Fitting a nanobody to a helical site on a DUF3572 protein

A surface that mixes exposed hydrocarbon with charged groups poses a double problem. A binder must cover the nonpolar patches while compensating any polar group that it deprives of water. The DUF3572 domain-containing protein from Erythrobacteraceae presents such a site, with leucines and a tryptophan on helices that also carry arginines and acidic residues.

Target sequence: MLFSLVTCGYLTIRNQGKDSVYVASEQAGALALAALGWILSDERRAQRFLDLTGLSPDGLRAAIGEASTHRAVFEFLESHEPDLIAAAEAQGVPPETLIRAGQELSR

Starting nanobody: QVKLEESGGGSVQAGGSLRLSCAASGHNIRYGEVGWFRQVPGKEREGVARIIPLIDEPWYADSVRDRFTISQDNAKNTVYLQMNSLKLEDTAIYYCTLVRSDTDLGGKQYLVWGQGTQVTVSS

Backbone model:
């Protein structure tokens, strides 16, 4: 149930068993957007993300499709392991899936 | 403490429109994810639309894309779902949801649910 609200339609609750831990570059972007939703769901955490990236809310909205923005999401999570774990739990994936997504975008 | 009050449901003929409202209290929706699930009796709830209010970023399920629009009025702490070109398969109970992940709770995500509002589309 949680997947339907916090995902951009990529990590939906599936009726069939598909490999949800596989991450391609297109899928890495969808994972980044879902994780961004988690980041922005607490005031202090949201403000810290905006401060670290130098983005305003409007700037973030405008850059939401950029790979550099997606990379910043994963870097933010990886800098603090409890955040990485909680964000992964919110999407129903292992933390390793978010790590792989970040690695995919760092190429 | 956090409460969601839904309104705007009802009956409409296919092709018609309805606007659902979800007024939140006890939490500033700016810092959260707010959205709508729907449930047809006997089936699982499914996500319909959600918005990230801080950046005004919407998401829609494929089945409603281009027909439904989610929006917000932050001053009223309220989210709307404009439903156009309604189809028989849109008949369901619609639930407003607020997703939070407060750091004080270890960042664990949890949902607040409204009581639901019935939408009935007839031919």
């Amino acid at each position: 149930m949680l997947f339907s609200l916090v995902t951009c339609g990529y990590l939906t609750i599936r009726n069939q068993g598909k490999d949800s831990v596989y991450v391609a570059s297109e899928q890495a972007g969808a994972l980044a957007l879902a994780a961004l939703g988690w980041i922005l769901s607490d005031e202090r955490r949201a403000q810290r993300f905006l401060d670290l990236t130098g983005l305003s809310p409007d700037g973030l909205r405008a850059a939401i499709g950029e790979a550099s923005t997606h990379r910043a999401v994963f870097e933010f999570l990886e800098s603090h392991e409890p955040d990485l774990i909680a964000a992964a739990e919110a999407q129903g994936v292992p933390p390793e899936t978010l790590i792989r997504a970040g690695q995919e975008l760092s190429r | 403490q956090v409460k969601l009050e839904e309104s705007g449901g009802g009956s409409v003929q296919a092709g018609g429109s309805l606007r659902l409202s979800c007024a939140a209290s006890g939490h500033n929706i700016r810092y959260g994810e707010v959205g709508w699930f729907r449930q047809v009796p006997g089936k699982e709830r499914e996500g319909v639309a959600r918005i990230i209010p801080l950046i005004d970023e919407p998401w829609y399920a494929d089945s409603v894309r281009d027909r439904f629009t989610i929006s917000q009025d932050n001053a009223k702490n309220t989210v709307y779902l404009q439903m156009n070109s309604l189809k028989l398969e849109d008949t369901a109970i619609y639930y407003c949801t607020l997703v939070r992940s407060d750091t004080d709770l270890g960042g664990k995500q949890y949902l607040v649910w409204g009581q639901g509002t019935q939408v009935t589309v007839s031919s």

All structures and outcomes here come from computation, and none has been measured. Residues are numbered sequentially along each chain, without an antibody numbering scheme.

At the start, all three binding loops engage the target. Y31 of CDR1 lies against target D42, E43 and A46. In CDR2, I52, L54 and I55 gather around target L40, while D56 and E57 pair with target R61. CDR3 hydrogen-bonds to target W38, D42 and R45.

The first step examines E57->L in CDR2, and the result is a predicted gain in binding over the starting design. Leucine gives up the salt bridge to target R61 but still rests against R61 and I64, and the pose shifts. Nonpolar contact may be worth more here than the charge. This variant becomes the working design, on which further substitutions are made.

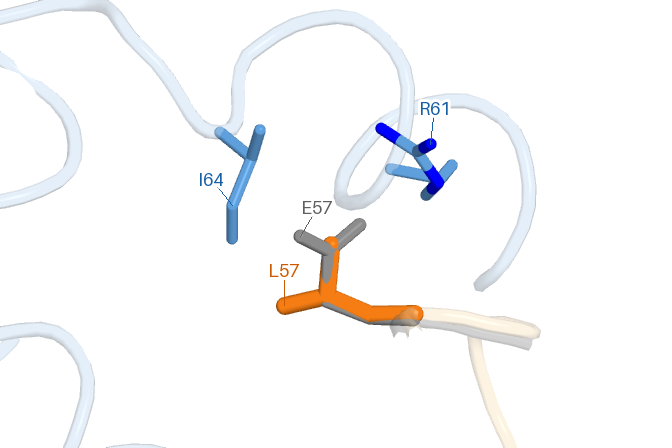
E57->L beside target R61 and I64, with the old side chain gray, the new one orange and target residues blue. Here and below, any dashes link polar atoms that lie close in one sampled model; some don't hold up in repeat predictions, and the text doesn't count them.

Introduced into the working design, Y31->D, R100->L and S101->R produce a large predicted loss. S101 of CDR3 normally hydrogen-bonds to target R45 and to the backbone of target W38 and S41. Arginine would plausibly crowd this spot and repel R45, but the variant has no reliable pose in which to check that.

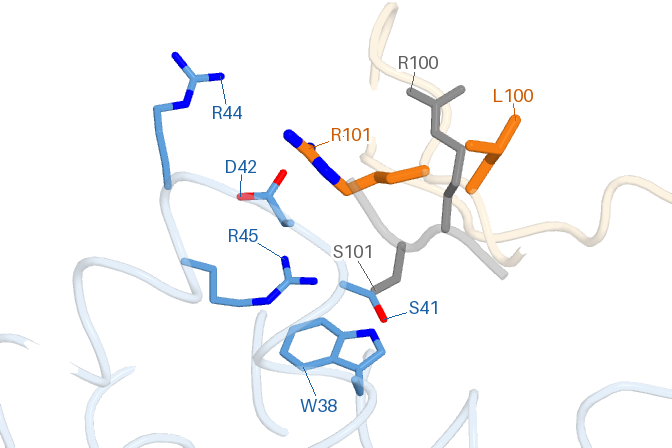
S101->R and R100->L, laid onto the earlier pose near target W38, S41, D42 and R45.

In simulations, the variant with G32->Q, L54->G, T103->K and L111->E is predicted to bind far less favorably than the working design. It removes the leucine that covers target L40 and P57, along with the hydroxyl that bonds to target D42 and R45. Either could matter, though the complex is too uncertain to assign blame.

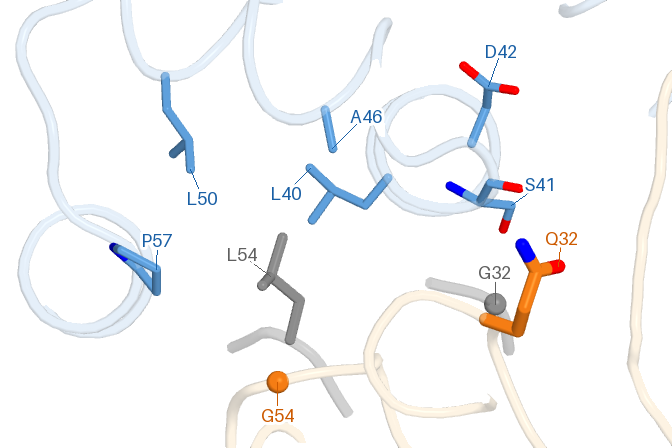
L54->G and G32->Q, superimposed on the earlier pose near target L40, S41 and P57.

Binding is next computed for R30->K, Y31->N, S101->R and L111->A, and the result is a large loss, with no dependable placement of the nanobody. Binder R30 and L111 only graze the target beforehand, so suspicion falls more naturally on the loss of Y31 packing and S101 hydrogen bonds.

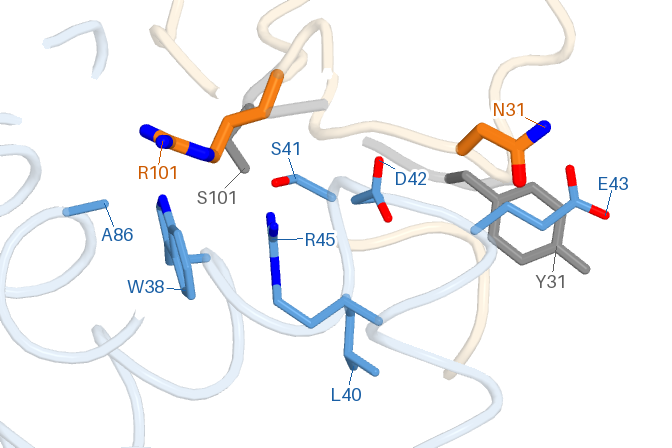
S101->R and Y31->N with target W38, S41, D42, E43 and R45.

Together, I52->V, L54->V, I55->V and D102->P produce a loss in predicted binding. The shorter CDR2 side chains still reach target L40, and proline removes a negative charge near target D42, but the backbone hydrogen bond between binder D56 and target R61 disappears. The valines may seat CDR2 less well, or the proline may strain CDR3.

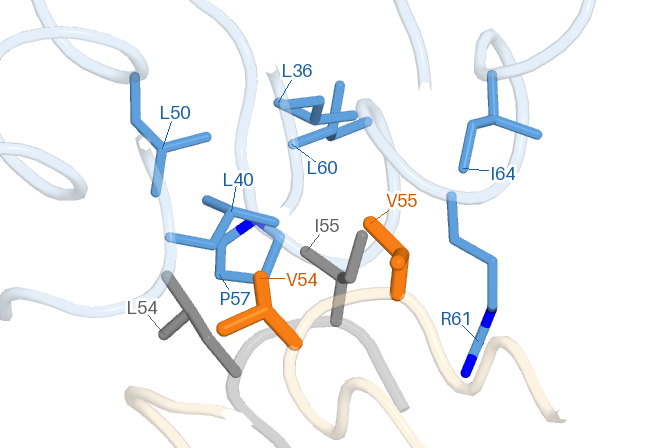
I55->V and L54->V among target L40, P57, L60, R61 and I64.

In the modelled complex, the G107->W variant is expected to bind far less favorably. The CDR3 glycine makes a backbone hydrogen bond to target W38, which tryptophan exchanges for contact with target P82 and A86. Binder S101 also loses its packing against W38, and binder T103 its bond to target R45. The added bulk appears to disturb the surrounding loop.

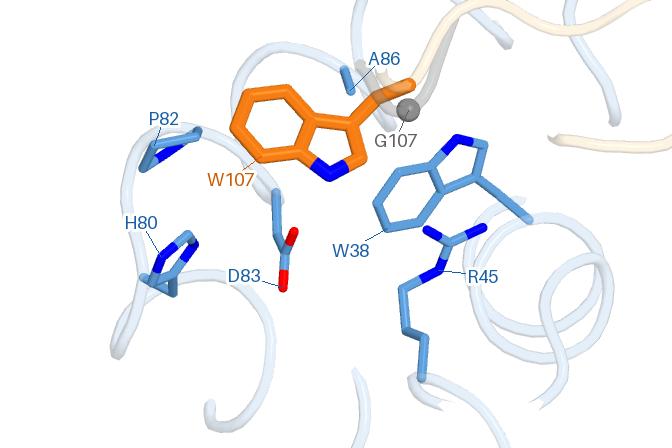
G107->W with target W38, R45, P82 and A86.

For I52->V, S101->P and G107->S, the predicted result is a large loss. Proline, which has neither a hydroxyl nor a backbone NH, touches target S41 and D42 without making the serine's hydrogen bonds. Binder S107 finds no lasting partner, and V52 only brushes target L40. The pose shifts, and binder L57 leaves target R61 and I64.

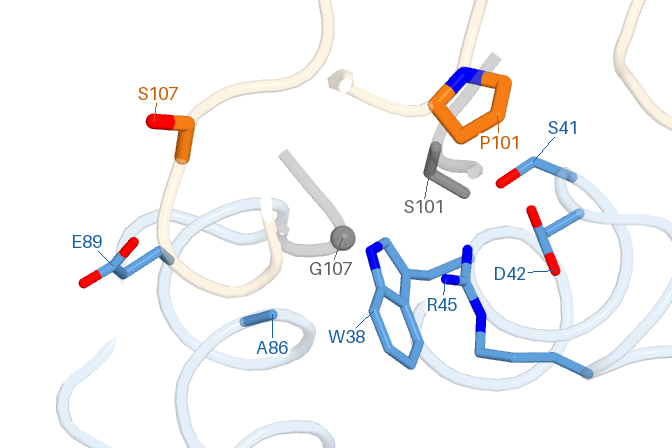
S101->P and G107->S near target W38, S41, D42 and R45.

Introducing Y31->W, R50->H and L54->G produces a large drop in computed binding. Binder W31 retains contact with target E43 and A46, and H50 with target L5. The clearest change is at position 54, where glycine leaves target L40 and scarcely reaches P57. Lost nonpolar cover is a likely cause, although this step does not isolate it.

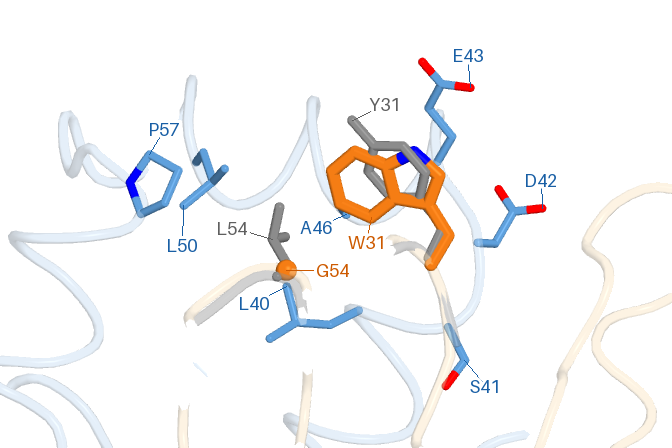
Y31->W and L54->G with target L40, E43, A46 and P57.

In simulations, the variant with P53->T, R100->I, T103->S and L111->V is predicted to bind more favorably than the working design. Binder S103 preserves the threonine's hydrogen bonds to target D42 and R45, V111 settles against target L2 and F3, and Y31 regains the contact with target D42 that it had in the starting design. Position 53 has no steady partner and position 100 only skims target S41, before and after. No single substitution can be credited, and all four are carried forward.

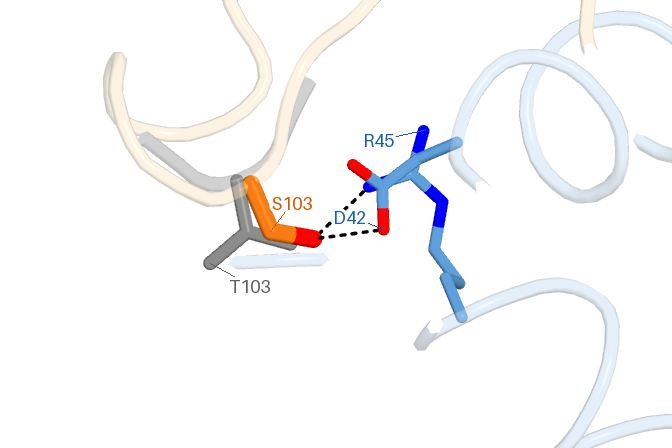
T103->S beside target D42 and R45.

When Y31->F, I52->K and S101->D are examined, the result is a large predicted loss relative to this new working design, and no trustworthy pose emerges. Lysine would bring a charge against target L40, and aspartate would put a carboxylate near target D42. Both are plausible penalties.

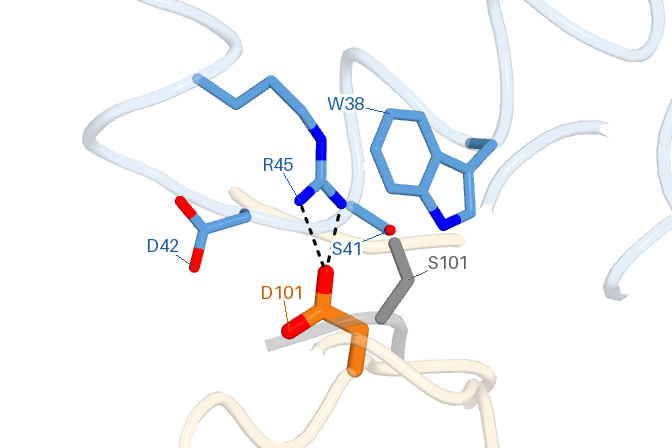
S101->D with target W38, S41, D42 and R45.

Introduced into the working design, I29->L, E33->I and Y110->T produce a predicted gain. Of these positions, only 33 in CDR1 touches the target consistently, lying on G37. A helical glycine leaves an open patch that may suit hydrocarbon better than a carboxylate, though the other substitutions could act indirectly. Binder D56 gains a salt bridge with target R61, while binder W59 leaves target C8 and G9. All three substitutions are kept.

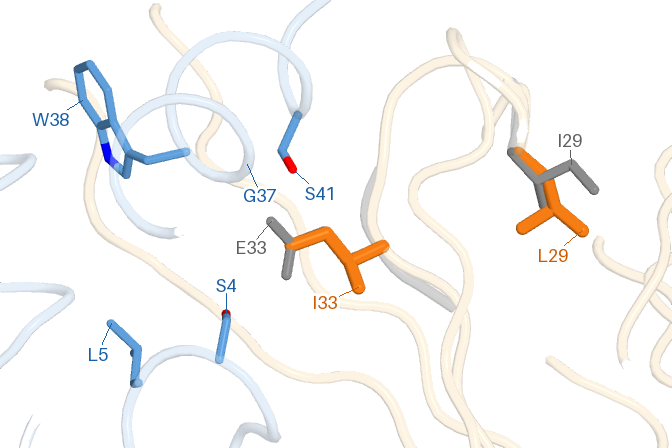
E33->I and I29->L, shown with target L5, G37, W38 and S41.

The variant with Y31->R, D56->F and S101->L is modelled to bind far less favorably. It alters a contact in every loop: the ring against target D42, E43 and A46, the salt bridge to target R61, and the hydroxyl near target W38 and R45. Without a credible pose, these effects cannot be separated.

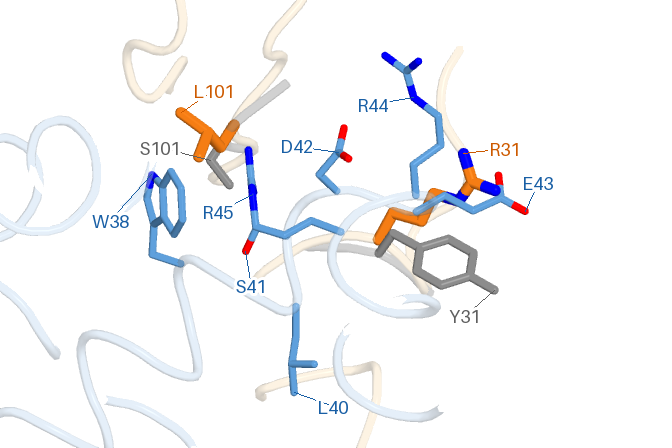
S101->L and Y31->R, laid onto the earlier pose near target W38, D42, E43 and R45.

For I33->T, V99->F and S101->Q, the computed result is a loss. Binder F99 reaches target F3 and S4, but T33 hardly meets target G37. Glutamine still bonds to target W38 and R45, yet the backbone bond to target S41 goes, as do the bonds from binder S103 to target D42. The longer side chain may displace this stretch of CDR3.

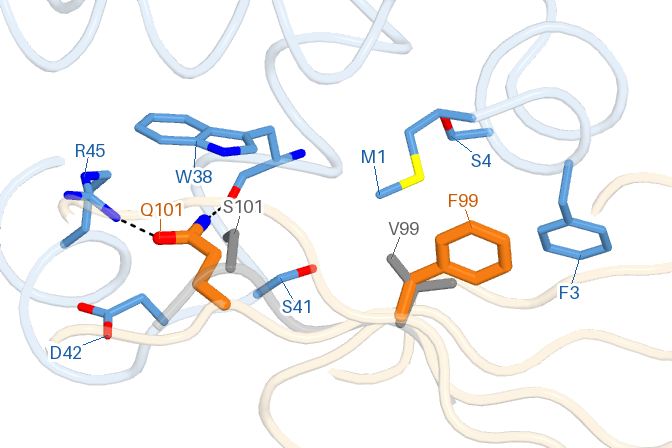
S101->Q and V99->F with target F3, S4, W38, S41, D42 and R45.

On its own, Y31->L produces a loss in predicted binding. Tyrosine spans target D42, E43 and A46, whereas leucine reaches only E43. The broad ring seems to cover this part of the helix better than a branched aliphatic group does.

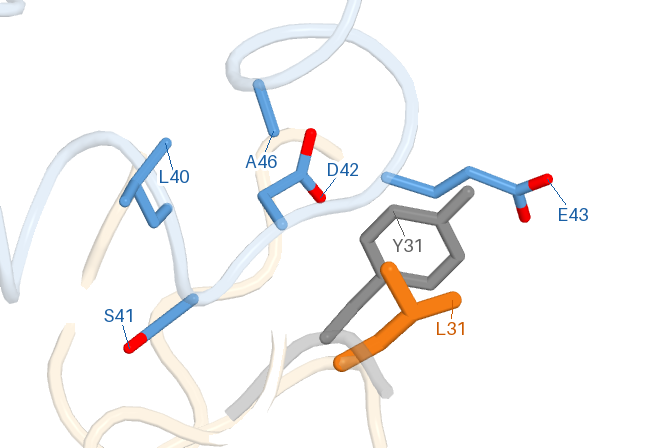
Y31->L beside target D42, E43 and A46.

In simulations, the S101->G variant is predicted to bind less favorably than the working design. Glycine keeps the backbone bond to target S41 but loses the interactions with target W38 and R45. Farther away, binder D56 loses its salt bridge to target R61. Since glycine adds no bulk, the result suggests that serine contributes more than smallness, probably through its hydroxyl and its restraint on the loop.

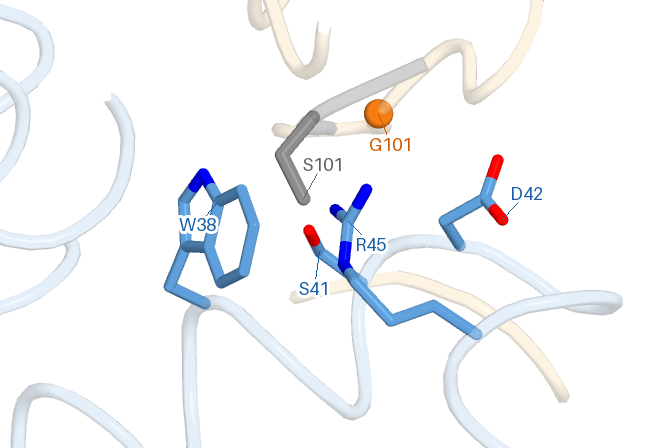
S101->G among target W38, S41, D42 and R45.

Binding is examined for G107->Y, and the result is a predicted loss. Tyrosine lies against target W38, P82 and A86 and hydrogen-bonds to target H80. However, the backbone bond to W38 is gone, as is the bond from binder S103 to target R45. As with tryptophan, the new contacts apparently fail to repay the disturbance to CDR3.

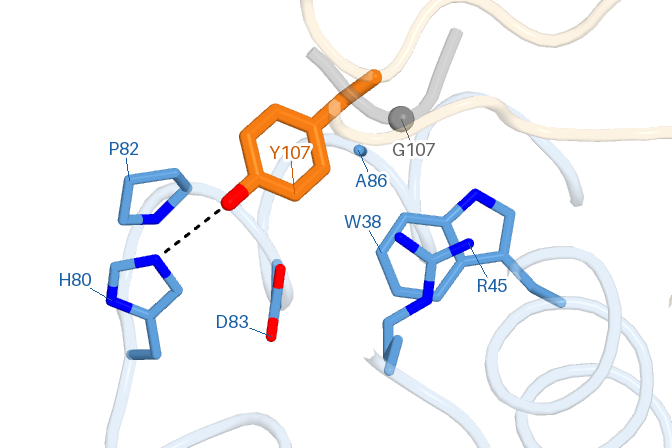
G107->Y with target W38, R45, H80, P82 and A86.

The best design is therefore the one reached at the eleventh step, carrying I29->L, E33->I, P53->T, E57->L, R100->I, T103->S, Y110->T and L111->V. It is predicted to bind far better than the starting nanobody, and its interface is modelled with confidence.

Final nanobody: QVKLEESGGGSVQAGGSLRLSCAASGHNLRYGIVGWFRQVPGKEREGVARIITLIDLPWYADSVRDRFTISQDNAKNTVYLQMNSLKLEDTAIYYCTLVISDSDLGGKQTVVWGQGTQVTVSS

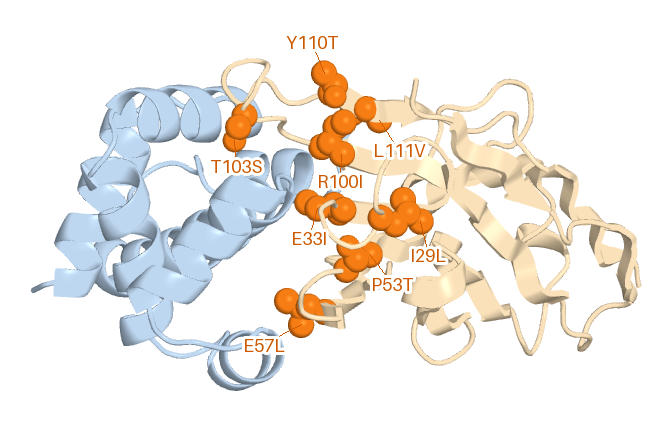
The whole final complex, with the target pale blue, the binder pale orange and side chains that differ from the start as orange spheres.

The predictions favor a binder that meets target W38, S41, D42 and R45 with small, hydrogen-bonding CDR3 residues: serine at 101, serine or threonine at 103, and glycine at 107. Every variant that replaces S101 or G107 fares worse, although only S101->G and the aromatic substitutions at 107 are tested alone. In CDR1, tyrosine at 31 is preferred to leucine for covering target D42, E43 and A46.

Around target L40, P57, L60 and I64, the favored surface is nonpolar, formed by binder I52, L54, I55 and L57, with I33 over target G37. The best design's salt bridges run from binder D56 to target R61 and from binder D104 to target R44, yet leucine outperforms a salt-bridging glutamate at 57. The predictions argue against trimming the CDR2 hydrophobic residues, on the evidence of combined substitutions, and against adding bulk at 101 or 107, where extra contact comes at the expense of existing hydrogen bonds.